Student: The target is the Gag protein of Phytophthora palmivora, possibly just one domain: MDRGEFPHLTDSQFVSVRKMVGIFGGDALRSLAAATPAEQVERIEAFGTYERGLIAHVQGLQTPWLR

The starting minibinder is: MSAIIEKLEAKFREAIKEYGADEVEKNLEKFVEKVIEDFKEEVKEELGDELSEEEIEKELEEIKDAIKGFMKNFINFYRILFKN

A model of the two together, with the target as the first chain:
Amino acid sequence: MDRGEFPHLTDSQFVSVRKMVGIFGGDALRSLAAATPAEQVERIEAFGTYERGLIAHVQGLQTPWLR
Amino acid sequence: MSAIIEKLEAKFREAIKEYGADEVEKNLEKFVEKVIEDFKEEVKEELGDELSEEEIEKELEEIKDAIKGFMKNFINFYRILFKN
Repeated sequence: MDRGEFPHLTDSQFVSVRKMVGIFGGDALRSLAAATPAEQVERIEAFGTYERGLIAHVQGLQTPWLR
Repeated sequence: MSAIIEKLEAKFREAIKEYGADEVEKNLEKFVEKVIEDFKEEVKEELGDELSEEEIEKELEEIKDAIKGFMKNFINFYRILFKN
């Protein structure tokens, strides 16, 4: 994955892109690369919502090995 | 986060890839149960010396609703990411 494919993103936003590709596979990279810069930012923001929801579900559990 | 969360995400991704997001969401509870069943064997392998099988099953049953919510959020974001 080439950092230069996303020149308009901040480094923090690019970390989110790397996480999304790790979770959803190479199809995620193709989808993001084909999207407009505005759509890329929107999807990165949606990923932030997903991550916060994940943390909330996990932090509410009483099983430490899952957190 | 943990490697266990990454394993859950991989199982969700596999289910969506094999059956499609619509089918998985339509039958969400069945797929959650399938994910829990597969995941139980991995937990036994990692924690079998520390927890009995009964304790592992109790823990997994207690977190079932959280896993269901997690899987639903995963599907919702999957659809946003791949809508084009």

Where do they meet?

Tutor: The binder's fourth helix lies along a largely hydrophobic surface formed by the target's Ile23, Phe24, Tyr50 and Leu54, with its Arg43 at one end and His57 toward the other. The first helix sits alongside, and several binder side chains gather around target Trp65. All structures and outcomes here are computed, not measured. Each variant is compared with the running best, initially the starting design, and replaces it only if predicted to be better.

Student: How would you describe the impact of the binder swaps I63S and F70H on binding?

Tutor: Negligible, the predictions say. Binder Ser63 still touches target Leu61. His70 keeps the old ring's contacts with target Tyr50 and Leu54, hydrogen-bonds to that tyrosine and reaches target His57, without net benefit.

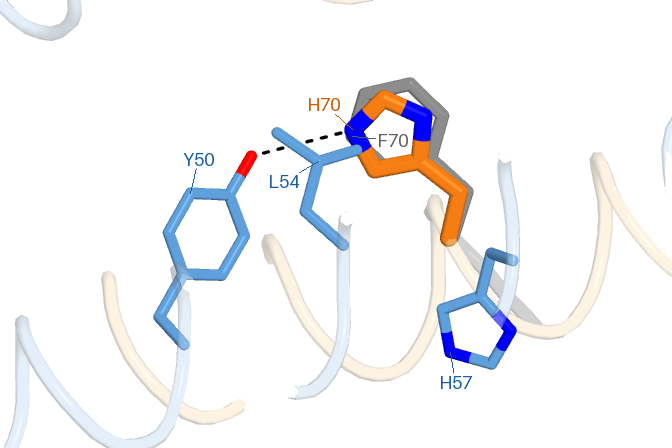
F70H beside target Tyr50, Leu54 and His57, with the old side chain gray, the new one orange and target residues blue. These views use one predicted model apiece and draw its polar contacts as dashes; some don't hold up in repeat predictions, and the text doesn't count them.

Student: Estimate whether R13Q with F74M improves, impairs or maintains binding.

Tutor: The pair is expected to impair it. Binder Gln13 keeps the hydrogen bond to target Ile23's backbone but leaves target Phe24, while Met74 loses target Ile23. Thinner coverage of this hydrophobic patch may be the cost.

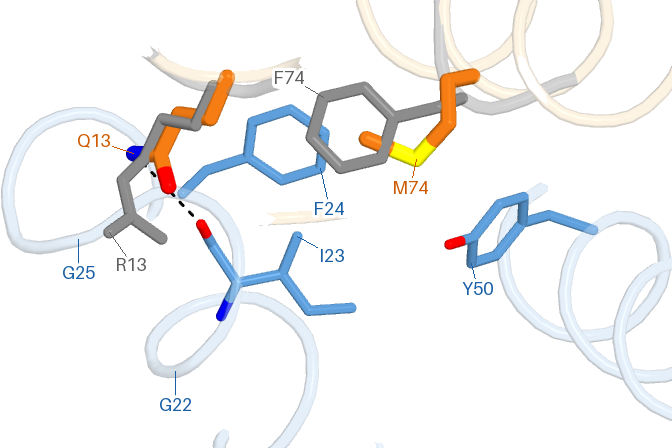
R13Q and F74M near target Ile23, Phe24 and Tyr50.

Student: What's the binding outcome of F74M with L81E?

Tutor: A predicted reduction, and the pose shifts. Binder Met74 keeps its neighbors this time. Glu81 forms a salt bridge with target Arg43 but abandons the leucine's contacts with target Phe24, Ala28 and Leu32, a nonpolar pocket that probably suits a charge poorly.

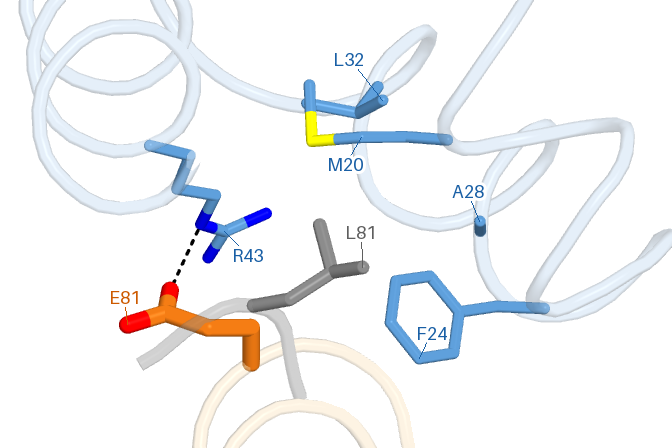
L81E among target Phe24, Ala28, Leu32 and Arg43.

Student: Would V35T with L47H be considered affinity-maturing?

Tutor: No, predicted affinity stays flat. Binder position 35 has no lasting target contact either way, and His47 rests against target Trp65 as the leucine does.

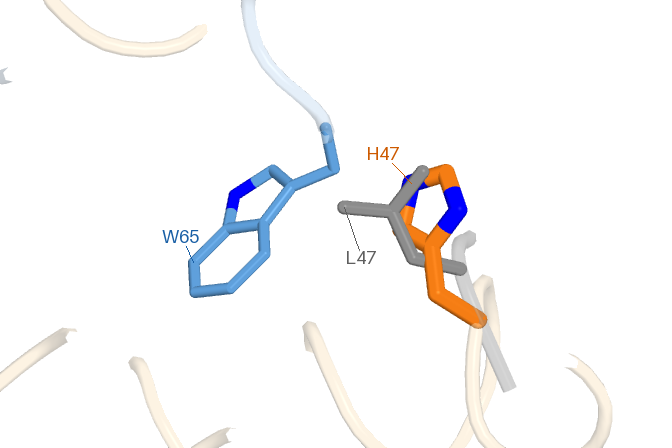
L47H next to target Trp65.

Student: Which direction does binding move with F70M and N73D?

Tutor: Upward in the model, so this becomes the running best. Binder Met70 stays on target Leu54 and trades target Tyr50 for His57. Asp73 keeps the hydrogen bond to that histidine and adds contact with the tyrosine. A flexible methionine and a charged acceptor may fit better here, but their contributions can't be separated.

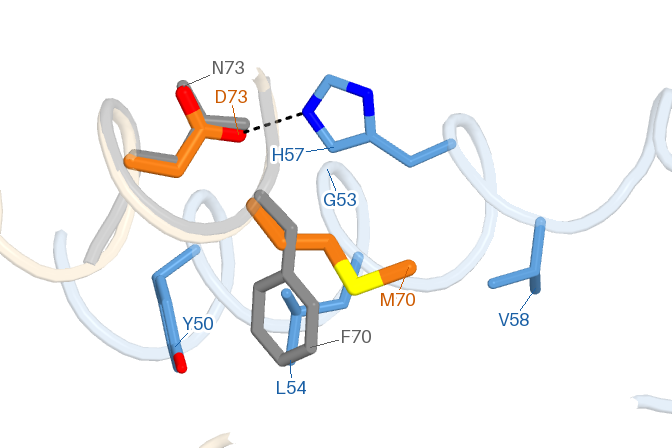
F70M and N73D beside target Tyr50, Leu54 and His57.

Student: What impact do F74M and F77M have?

Tutor: A strongly negative one, by prediction. Binder Met74 loses target Ile23, and Met77 loses target Met20, though it retains Phe24, Ala46, Phe47 and Tyr50. Binder Leu81 also loses part of its pocket. Two methionines probably fill this aromatic-lined surface less well than two broad rings.

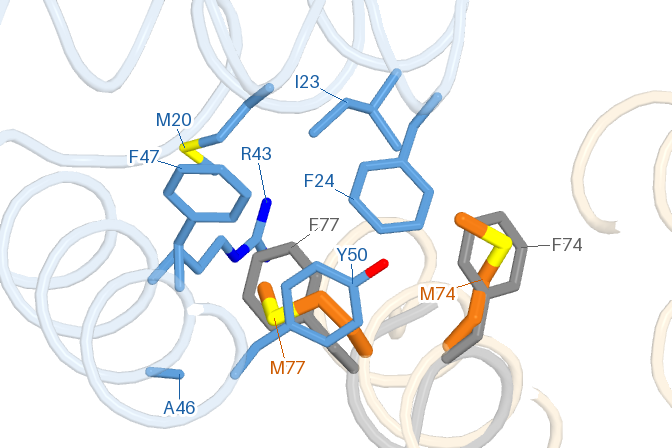
F74M and F77M facing target Met20, Ile23, Phe24, Phe47 and Tyr50.

Student: Do L81K and N84Y improve, impair or maintain binding?

Tutor: They are expected to impair it severely. Binder Tyr84 hydrogen-bonds to target Arg43 just as the asparagine does. Lys81, however, leaves the nonpolar pocket for target Ala46, and its positive charge may be unwelcome near that arginine.

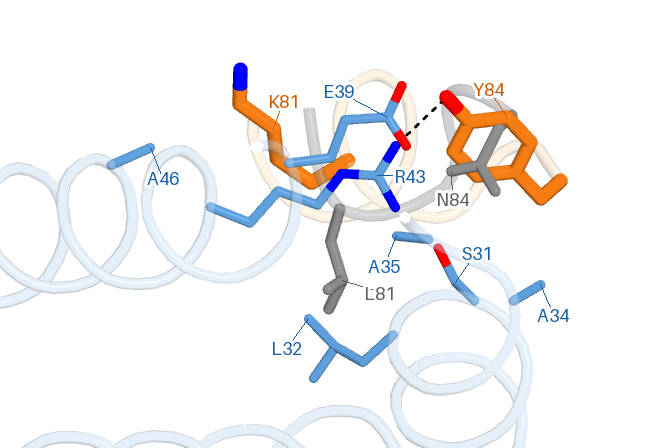
L81K and N84Y near target Ser31, Leu32, Arg43 and Ala46.

Student: What's the outcome of F77H with F82L?

Tutor: No meaningful shift is predicted. Binder His77 keeps the phenylalanine's partners except target Met20, which binder Leu81 picks up. Leu82 retains target Asp27 but gives up Phe24, Ala28 and Ser31, so those contacts may be dispensable.

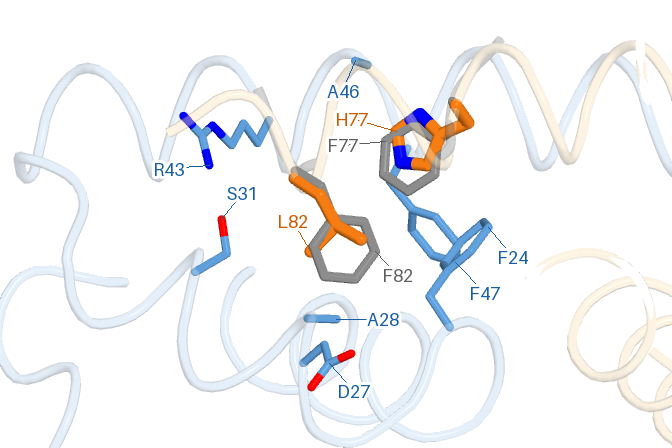
F77H and F82L near target Phe24, Asp27, Ala46 and Phe47.

Student: Would E9M with L81H mature affinity?

Tutor: No, modelled affinity holds level. Binder Met9 exchanges a hydrogen bond to target Tyr50 for contact with target Leu54. His81 leaves the pocket and leans on target Arg43. Since lysine and glutamate variants both fare worse, charge may matter more here than lost packing, although their companion swaps differ.

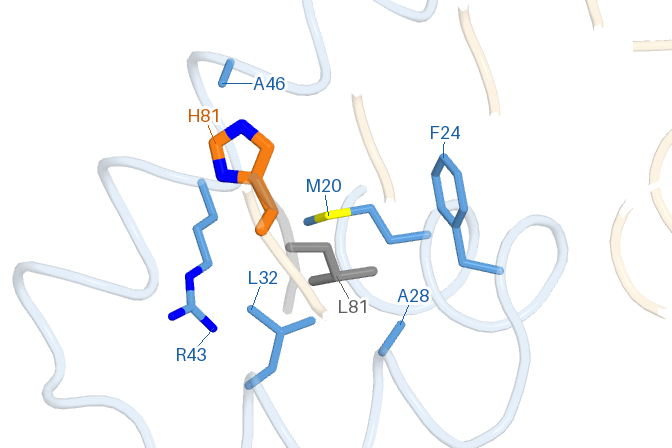
L81H with target Phe24, Ala28, Leu32 and Arg43.

Student: Which way does binding move with F74I and K83Q?

Tutor: Downward, as computed. Binder Ile74 keeps target Tyr50 but loses Ile23 and Phe24, suggesting that the shorter, branched chain cannot span the patch. Gln83 gives up only a glancing contact with target Arg43.

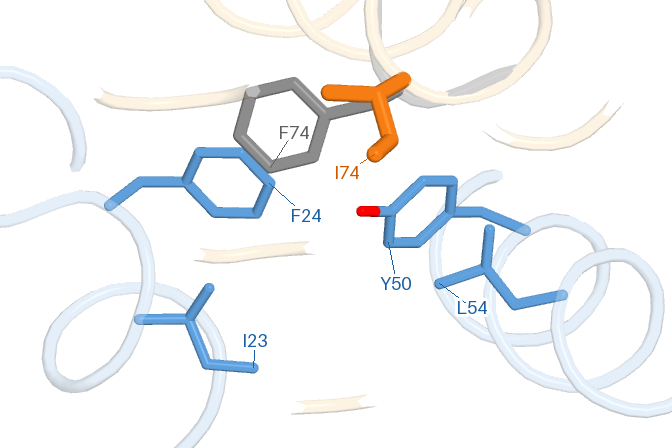
F74I facing target Ile23, Phe24 and Tyr50.

Student: How would you describe the impact of L60V and I80M?

Tutor: Negative, according to the model. Binder Val60 makes steadier contact with target Trp65. Met80 moves from target Ala46 to Arg43, and binder Leu81's backbone loses its hydrogen bond to that arginine. Disturbing this end of the helix could be the cost.

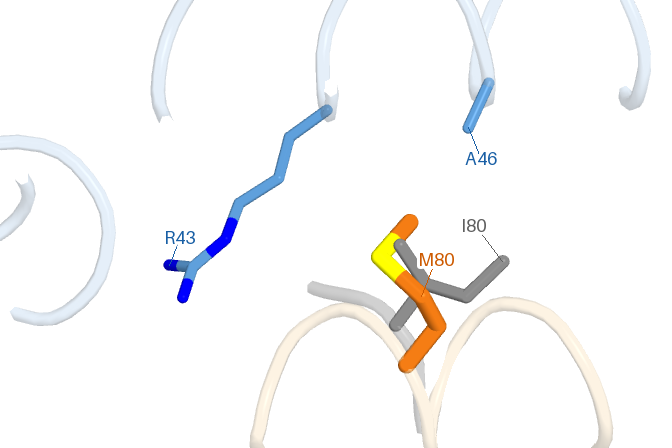
I80M beside target Arg43 and Ala46.

Student: Estimate what E59D with A66S does to binding.

Tutor: It is predicted to improve it, giving a new running best. Binder Asp59 keeps the contact with target Thr63 and the hydrogen bond to target Trp65, and now also nestles against that tryptophan. Ser66 only grazes target His57 and Leu61, which the alanine contacts more fully. The shorter acid may allow a closer fit, though neither swap appears alone.

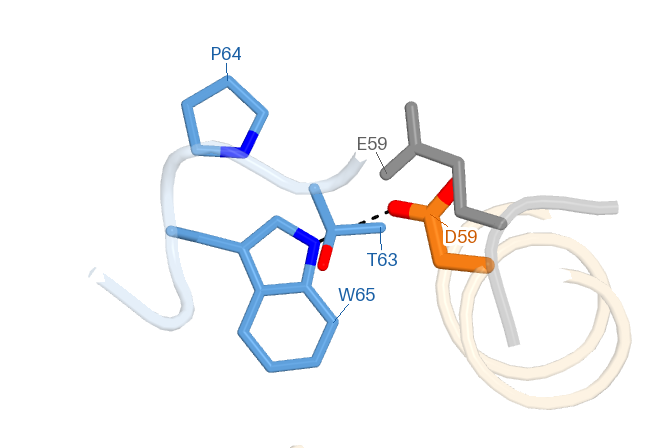
E59D next to target Thr63, Pro64 and Trp65.

Student: What's the binding outcome of L60M with F77H?

Tutor: A modelled reduction. Binder Met60 gains firmer contact with target Trp65, but His77 again loses target Met20, and binder Phe82 slips off target Phe24. A smaller, more polar ring may suit this pocket less well.

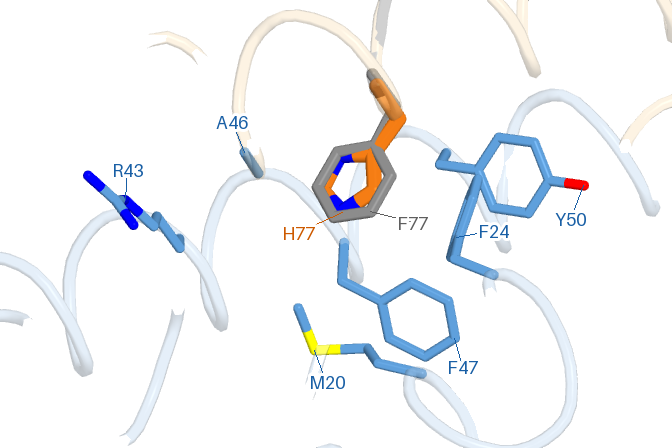
F77H among target Met20, Phe24, Phe47 and Tyr50.

Student: Would I4A with F77H count as affinity-maturing?

Tutor: No, it erodes predicted affinity. Binder Ala4 keeps target Leu66 but no longer reaches Trp65, while His77 loses both Met20 and Phe47 on the target. Either hydrophobic loss could contribute.

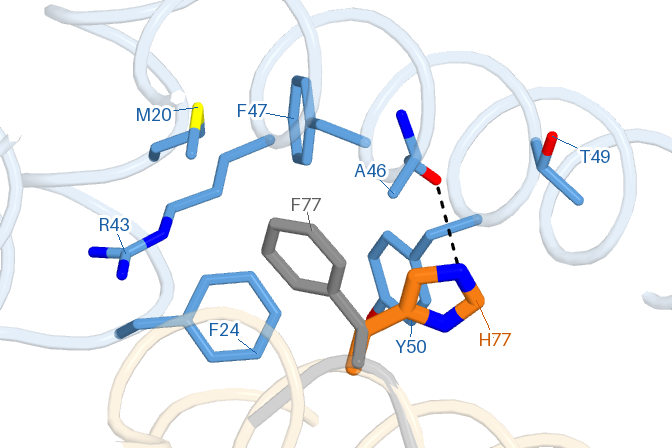
F77H with target Met20, Phe24, Ala46 and Phe47.

Student: Which direction does binding take with I5V and F77H?

Tutor: Downward, the model says. Binder Val5 still touches target Leu54, Val58 and Leu66, while His77 lacks target Met20. Histidine looks like a recurring liability, but the earlier F82L variant tolerates it, so the case isn't settled.

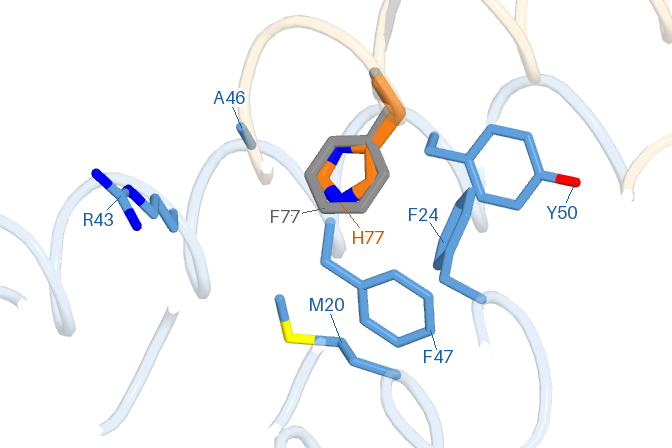
F77H near target Met20, Phe24, Phe47 and Tyr50.

Student: What is the impact of I5V with R13S?

Tutor: Negative, in the prediction. Here binder Val5 loses target Leu66, and Ser13 trades contact with target Phe24 for a hydrogen bond to target Ile23's backbone. Both shorter side chains probably leave nonpolar surface less covered.

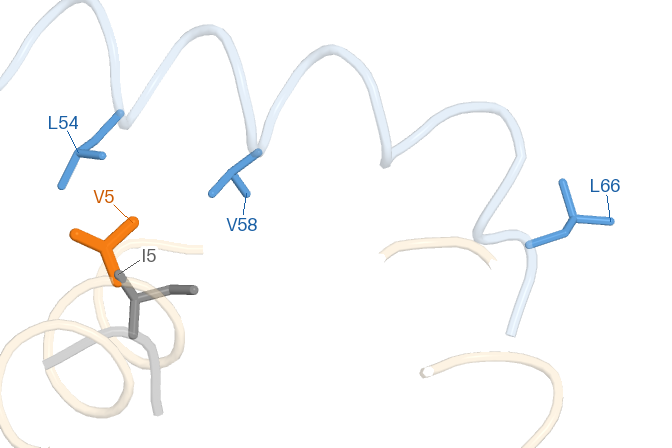
I5V facing target Leu54, Val58 and Leu66.

Student: Do S2L and G69L improve, impair or maintain binding?

Tutor: They are expected to impair it. Binder Leu2 forfeits the serine's hydrogen bond to target Leu66's backbone, although earlier variants lose that bond harmlessly. Leu69 presses against target His57, which the glycine only brushes. Added bulk might crowd the interface, but the contacts leave the cause unclear.

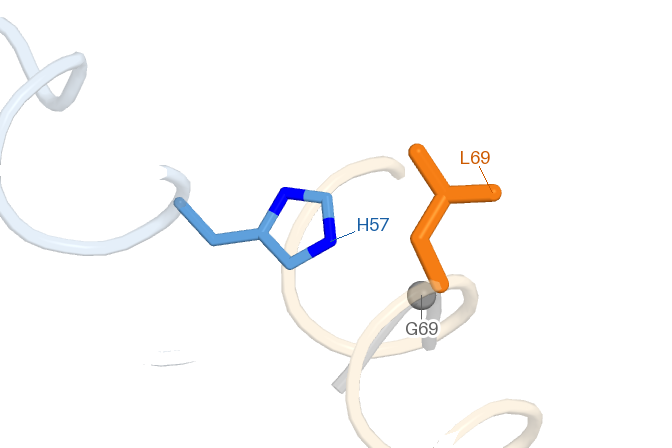
G69L beside target His57.

Student: What's the outcome of I5L with F82A?

Tutor: A predicted improvement, making this the running best. Binder Leu5 touches the same target residues as the isoleucine: Leu54, Val58 and Leu66. Ala82 sheds all the ring's contacts, while binder Tyr78 gains a hydrogen bond to target Asp27. Removing the ring may make room there, or leucine may fit better; the contacts don't decide it.

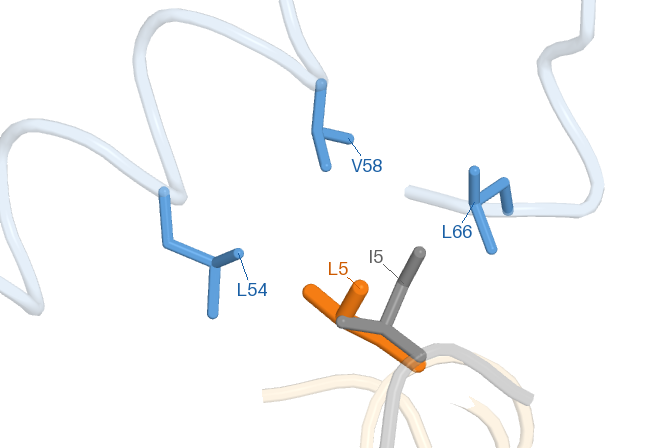
I5L against target Leu54, Val58 and Leu66.

Student: Which design is best overall?

Tutor: That one, which carries I5L, E59D, A66S, F70M, N73D and F82A. It is predicted to be far better than the start, with a confidently modelled interface: MSAILEKLEAKFREAIKEYGADEVEKNLEKFVEKVIEDFKEEVKEELGDELSEEEIEKDLEEIKDSIKGMMKDFINFYRILAKN

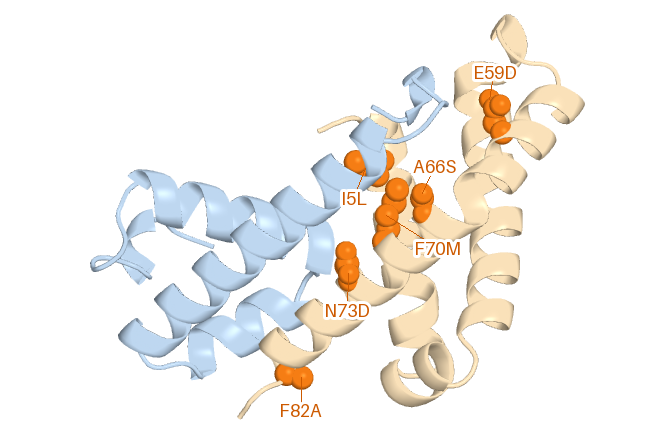
The final complex, with the target pale blue, the binder pale orange and side chains that differ from the start as orange spheres.

Student: So what does this target want from a binder?

Tutor: The predictions favor a hydrophobic center, with binder Phe74 and Phe77 covering target Met20, Ile23, Phe24 and Tyr50, and Leu81 beside target Phe24 and Ala28. Binder Leu5 and Met70 extend this over target Leu54, while Ile4 helps enclose target Trp65.

Around the edge, they favor short acids at binder positions 59 and 73, hydrogen-bonding to target Trp65 and His57, and a long Arg13 reaching target Phe24. Binder position 82 can be small.

They argue against replacing Phe74, charging position 81 or shortening position 5, and suggest caution with histidine or methionine at 77. Because the swaps come in pairs, each single-position preference remains an inference.